# Mutating a minibinder against a Streptomyces I42 family protein

The target is a protease inhibitor I42 family protein from Streptomyces, possibly one domain of it.

Target sequence: MTREGPTSEVTAFGGSVVIQLPESPTTGYRWELEGENDRVHIASSTFEEIRHAERLAGGGGMRIVRLDVIGAEPLRLGFALRRQWDTEPIERRVVVVTFAD

Starting binder sequence: GLTLKVIDSEFDKDLGEFTYKVKLSNGKSATLKIKVTKVSDNSALAVISYKKLTEDEAYLVLKDIVDEVESYAEYKLNQ

The predicted pose of the binder on its target:
Amino acid sequence: MTREGPTSEVTAFGGSVVIQLPESPTTGYRWELEGENDRVHIASSTFEEIRHAERLAGGGGMRIVRLDVIGAEPLRLGFALRRQWDTEPIERRVVVVTFAD
Amino acid sequence: GLTLKVIDSEFDKDLGEFTYKVKLSNGKSATLKIKVTKVSDNSALAVISYKKLTEDEAYLVLKDIVDEVESYAEYKLNQ
Repeated sequence: MTREGPTSEVTAFGGSVVIQLPESPTTGYRWELEGENDRVHIASSTFEEIRHAERLAGGGGMRIVRLDVIGAEPLRLGFALRRQWDTEPIERRVVVVTFAD
Repeated sequence: GLTLKVIDSEFDKDLGEFTYKVKLSNGKSATLKIKVTKVSDNSALAVISYKKLTEDEAYLVLKDIVDEVESYAEYKLNQ
């Protein structure tokens, strides 16, 4: 069953935007941008751990997705959290991109 | 004793291979890989390899990742 996650807003500056989504590296679930969009190119997708206390058991972090975006109209981007061998995601989120320029 | 944390992971769908980047509390970095292959209609084999980890440290990583590896093994058995 796919959960509907929160909708968030981010602002693009100079055709660039960074989207951060929570992830754990040991579960196999990874955030992916859904669909094709000629206004959007994925520049990178990297994982960064969240640091709390020095010796916390387990791990968690953020998927950092850097996008190159064009145009000036707001973009609604869907992201899905899924294991690569599963057909259905366990969660979807919408990120609305607005443009500062 | 030493603790460790998985700080990144990758999955190669073509190879059926998981790669985990591991950091230990003493600052050491290491890698653990698991390759899953179907060996019969009802069984899959997980081959584990690692560098810069002791057997005990590798076991700690395995405990964290068993659920996702078993999920993939089950997927392979149903193909």

All structures and outcomes here are computed predictions of the binding interface, not measurements.

## 1. F18L+S25E+D67I

In the presence of F18L+S25E+D67I, predicted binding appears diminished relative to the starting design, our first running best. Binder F18, on the second strand, lies against target W85, while loop residue S25 and helix residue D67 contribute little contact. The mutant cannot be placed reliably on the target. Losing an aromatic partner for the tryptophan is a plausible cause, though simultaneous mutations prevent firm attribution.

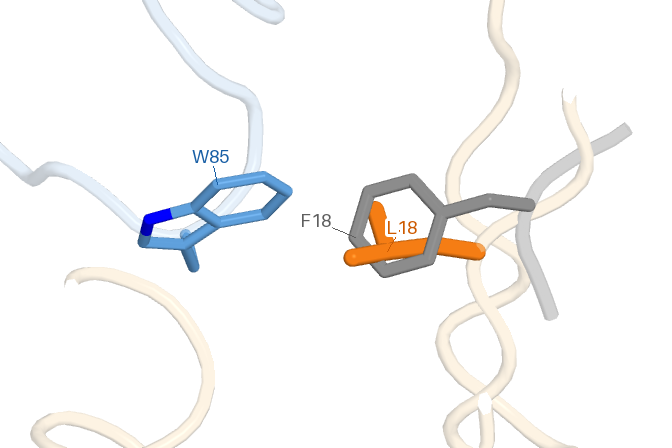
F18L beside target W85, with the old side chain gray, the new one orange and target residues blue. These views use one predicted model apiece and draw its polar contacts as dashes; only those that persist from model to model count as bonds in the text.

## 2. Y20L+S25A+Y72F

Y20L+S25A+Y72F is predicted to bind more loosely than the running best. In the binder, strand residue Y20 only grazes target P25, S25 has no steady partner, and helix residue Y72 rests on target W85. Phenylalanine keeps the ring at 72 while dropping the hydroxyl. The mutant's pose is uncertain, and the old contacts single out no cause.

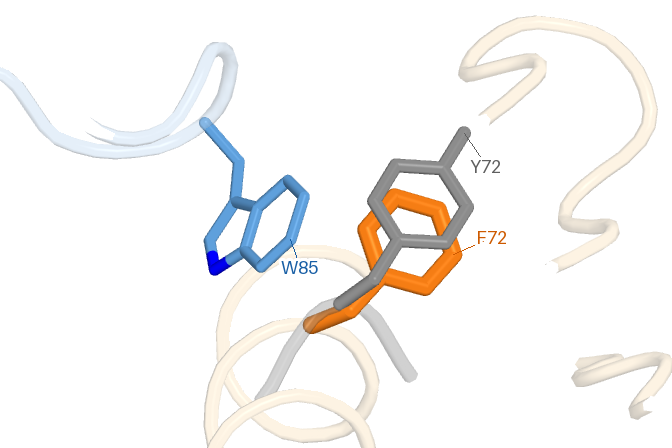
Y72F next to target W85.

## 3. K5L+E10R+D67L

The predicted binding verdict for K5L+E10R+D67L is that it worsens. Binder K5, on the first strand, forms a salt bridge with target E49, which leucine cannot do. E10R reverses a charge with no steady partner at this stage, and D67L replaces a residue that just brushes target R83. No dependable pose emerges, perhaps because the charge pair is gone.

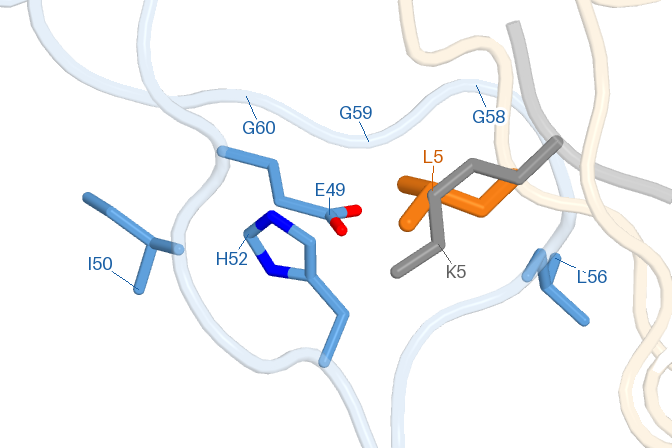
K5L with target residues including E49, I50 and H52.

## 4. F11Y+S71D

With F11Y+S71D, modelled binding appears weakened. Binder F11, on the first strand, sits against target Q84 and W85, and helix residue S71 hydrogen-bonds to target R83 and W85. Aspartate might seem a natural partner for arginine, but it adds bulk and charge beside the tryptophan and cannot donate a hydrogen bond. The placement is unreliable, and the added hydroxyl at 11 could also be responsible.

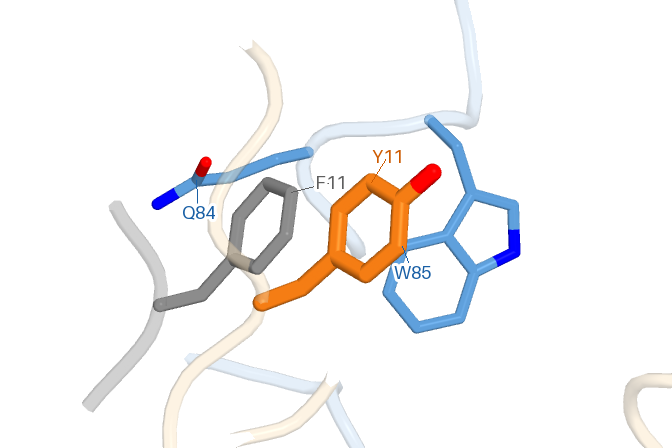
F11Y beside target Q84 and W85.

## 5. I65N+Y75K

I65N+Y75K likely makes a looser binder than the running best, according to the prediction. Both positions lie on the binder's helix, where I65 meets target T26 and Y75 meets target W85. The mutant has no well-defined pose. Exchanging an aliphatic side chain for an amide, and a ring for a charge, probably removes useful nonpolar surface.

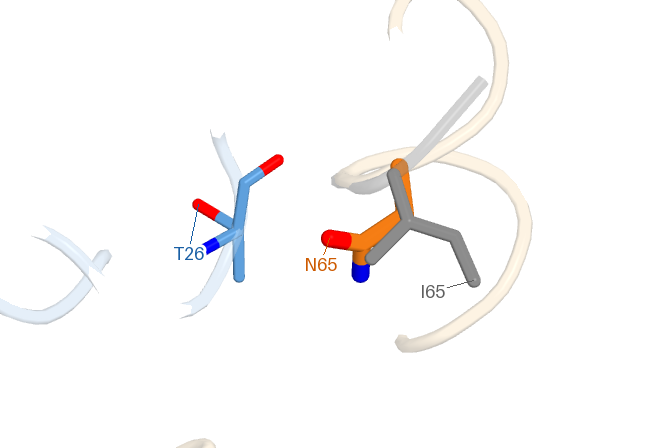
I65N near target T26, with the mutant laid onto the earlier design's pose.

## 6. V6I+D8N+S9A

For V6I+D8N+S9A, the computed verdict is weaker binding. Along the binder's first strand, V6 nestles against target P25 and T26, D8 lightly touches P25 and F47, and S9 hydrogen-bonds to the P25 backbone. Even these conservative mutations leave the pose in doubt. Isoleucine may crowd the target loop, or the serine hydroxyl may be missed.

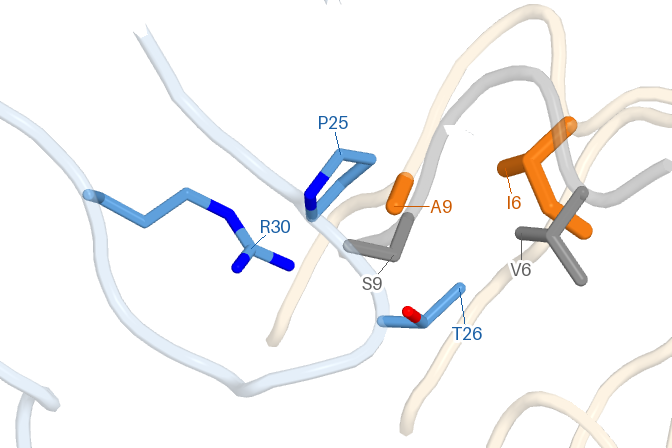
V6I and S9A with target P25, T26 and R30.

## 7. E68A+Y72F

In the presence of E68A+Y72F, predicted binding appears greatly enhanced, and this mutant becomes the running best. Binder E68, on the helix, lies against target T27 and G28 and hydrogen-bonds to the G28 backbone. Alanine gives up G28 but keeps T27 and gains W85. Binder F72 retains the tyrosine's contact with W85, and binder V6 now reaches target A57.

A small, uncharged side chain may let the helix settle against the target without the cost of stripping water from a carboxylate. Y72F also appears in the weaker mutant 2, but with different companions, so neither mutation can take sole credit.

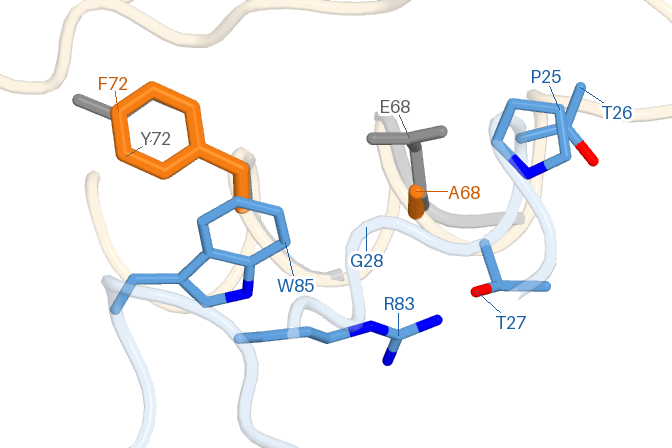
E68A and Y72F among target residues including T27, G28, R83 and W85.

## 8. K5M+F18N+D64E

K5M+F18N+D64E is expected to bind far more loosely than the new running best. The binder loses the charge that pairs K5 with target E49 and the ring that F18 lays on target W85. Helix residue D64, which touches target T26, A57 and G58 and hydrogen-bonds to the G58 backbone, grows longer. No trustworthy pose remains, and any of these changes could explain why.

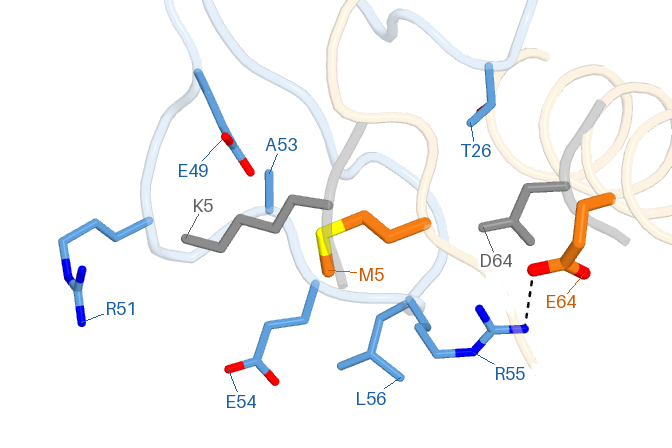
K5M and D64E with target residues including T26, E49 and R51.

## 9. L4T+F18W+D67S

The modelled verdict on L4T+F18W+D67S is that binding worsens. On the binder's first strand, T4 keeps leucine's backbone hydrogen bond with target A57 but loses the close packing there. Binder W18 still meets target W85, S67 gains a hydrogen bond to target R83, and S9 gains contact with target P25. These contacts do not clearly explain the decline, a reminder that an extra hydrogen bond guarantees nothing.

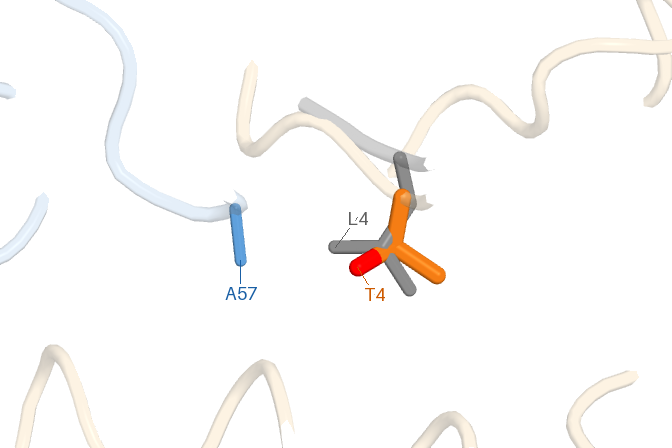
L4T beside target A57.

## 10. F72M+Y75M

With F72M+Y75M, computed binding appears sharply diminished. Both of these rings on the binder's helix lean on target W85, and without them the complex cannot be modelled with confidence. Methionine is hydrophobic but flexible, which suggests that at least one of these positions needs a flat, rigid face against the tryptophan.

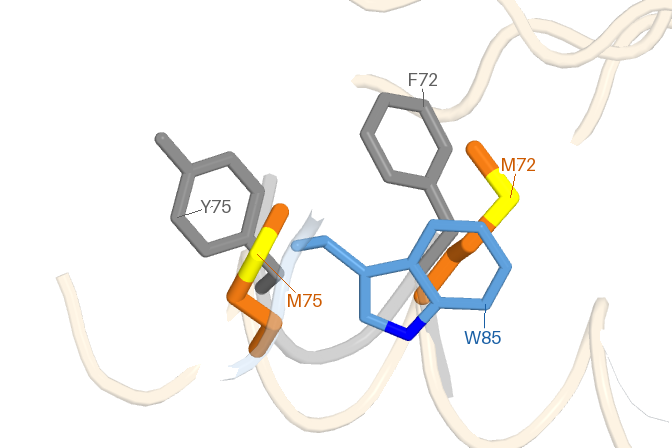
F72M and Y75M around target W85.

## 11. E10Q+S71E

E10Q+S71E is predicted to be a much looser binder than the running best. By now, binder E10 forms a salt bridge with target R30, which neutral glutamine cannot maintain. S71E puts a long acid where serine hydrogen-bonds to target R83 and W85. The pose becomes uncertain, as with S71D, so acids may fit poorly here, although neither is tested alone.

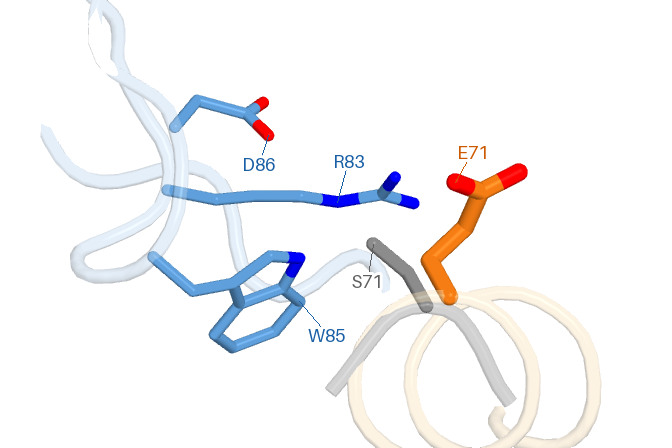
S71E near target R83, W85 and D86.

## 12. I7E+I65L

The predicted verdict for I7E+I65L is much weaker binding. Binder I7, on the first strand, rests against target E49, whereas glutamate loses that contact and only skims F47, possibly repelled by the like charge. Binder L65 still meets target T26. Elsewhere, binder D67 gains a salt bridge with target R83, but V6 loses its backbone hydrogen bond to target A57, and D64 loses its A57 contact and G58 hydrogen bond.

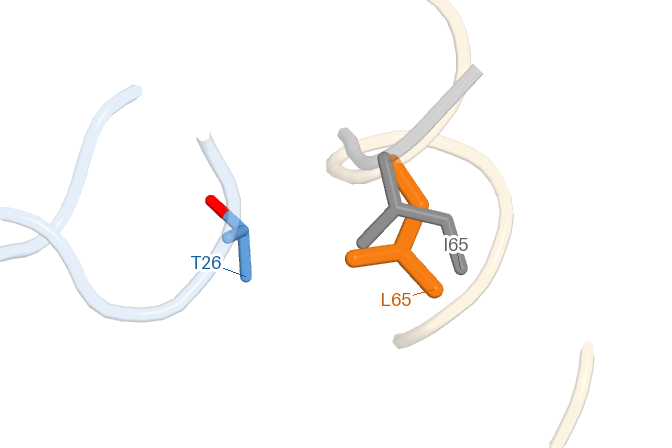
I65L against target T26.

## 13. K13M+K23R

In the presence of K13M+K23R, modelled binding appears enhanced, and both mutations join the running best. In a binder loop, K13 hardly reaches target Q84, whereas methionine settles against Q84 and W85. On the second strand, K23 has no steady partner, but arginine forms a salt bridge with target E49, despite sitting near the positive target R51. Either gain may outweigh the contacts with target A57 that binder L4 and V6 lose.

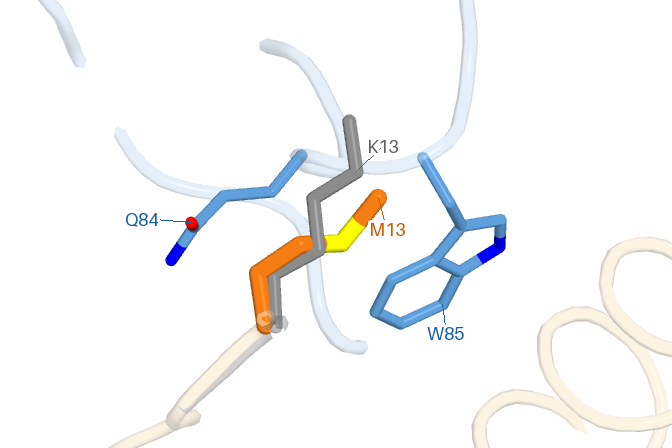
K13M beside target Q84 and W85.

## 14. D64L+A68E

D64L+A68E is expected to bind less tightly than the running best. Binder L64 still touches target A57 and G58 but loses T26 and the hydrogen bond to G58. The restored E68 hydrogen-bonds to the backbone of target T27 and G28. Binder K5 gains contact with target G59, and S9 hydrogen-bonds to target R30, while E10 loses its salt bridge there. The result fits a preference for an uncharged residue at 68, though D64L may share the blame.

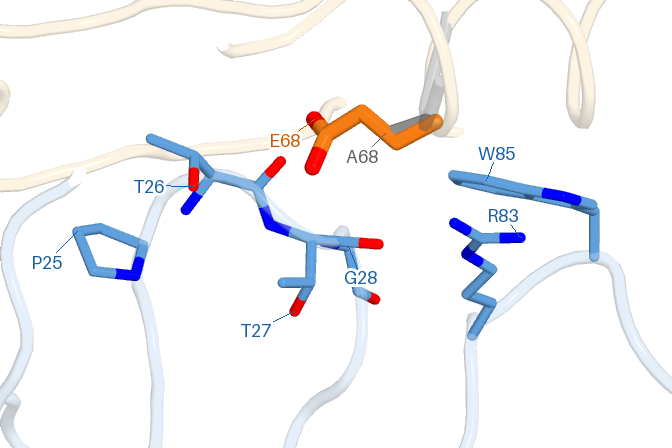
A68E with target residues including T27, G28, R83 and W85.

## 15. R23E+A68V

The computed verdict on R23E+A68V is that binding holds steady, so the running best stands. Binder E23 replaces the salt bridge to target E49 with a like-charge encounter, and binder K5 loses its hydrogen bond to the target I50 backbone. Binder V68, meanwhile, touches target R83 and W85 as well as T27. Better packing may offset poorer electrostatics, or both effects may be small.

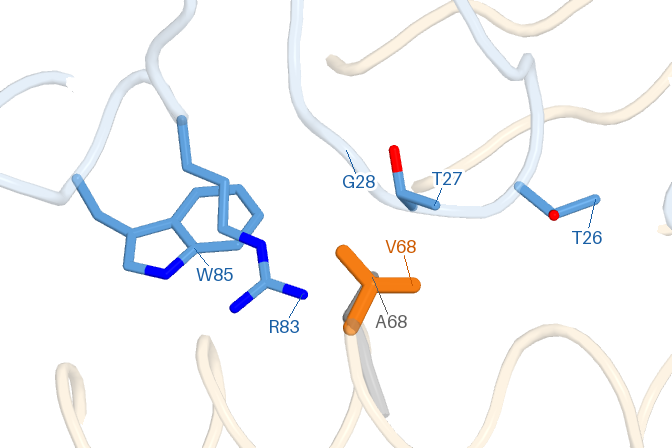
A68V among target residues including T27, R83 and W85.

## 16. D8G+Y75Q

With D8G+Y75Q, predicted binding appears greatly diminished, and the pose is no longer dependable. Binder D8 only grazes target F47, but glycine could loosen the first strand. Glutamine at 75 removes a ring from target W85, as lysine and methionine do in earlier mutants. Each of those also fares worse, which points toward a need for an aromatic residue without proving it.

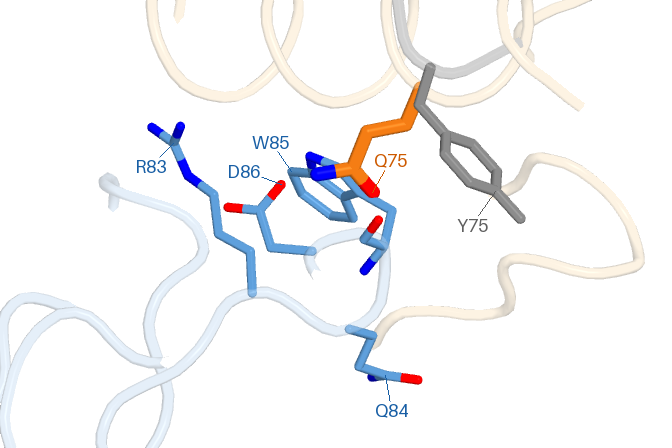
Y75Q near target R83, Q84, W85 and D86, with the mutant laid onto the earlier design's pose.

## 17. L4V+I65V+V66S

L4V+I65V+V66S is predicted to bind more tightly than the running best and takes its place. Binder V4 gives up leucine's contact with target A57, V65 keeps target T26, and helix position 66 has no steady partner before or after. Binder D8 now lies against target F47, while D64 leaves T26. The contacts do not readily explain the gain. Valine preserves isoleucine's branching next to the backbone, unlike the asparagine and leucine tried at 65, and that shape may suit the site.

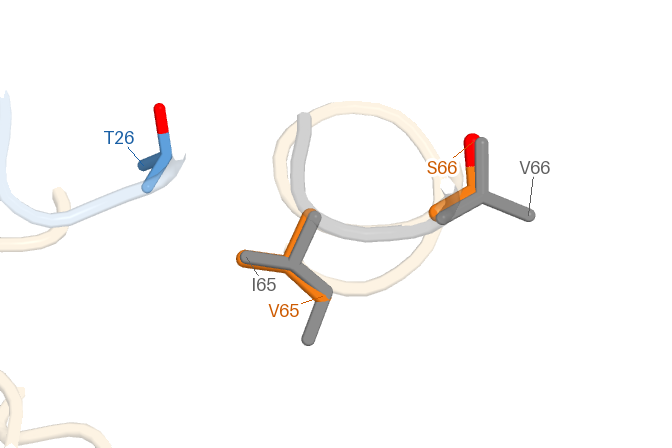
I65V against target T26.

## The resulting design and what the target favors

The best design overall is mutant 17, carrying L4V+K13M+K23R+I65V+V66S+E68A+Y72F. It has a confidently modelled interface and is predicted to bind far better than the starting design.

Final binder sequence: GLTVKVIDSEFDMDLGEFTYKVRLSNGKSATLKIKVTKVSDNSALAVISYKKLTEDEAYLVLKDVSDAVESFAEYKLNQ

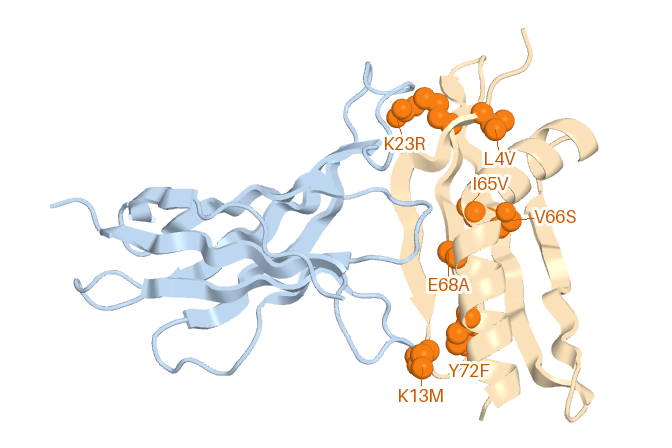
The whole final complex, with the target pale blue, the binder pale orange and side chains that differ from the start as orange spheres.

The predictions favor surrounding target W85 with aromatic binder residues at 11, 18, 72 and 75, joined by methionine at 13, with serine at 71 hydrogen-bonding to target R83 and W85. Against the target's P25–T27 loop, they favor compact binder side chains: V6, S9, V65 and alanine at 68, where valine may also serve. Charge pairs complete the interface, with binder K5 and R23 facing target E49 and binder E10 facing target R30, although the pair at 23 may be dispensable.

The predictions disfavor mutants that strip rings from around target W85, remove the binder's charge at 5 or 10, or place acids at binder positions 7, 68 or 71. Because every mutant combines mutations, these are inferred preferences rather than isolated effects.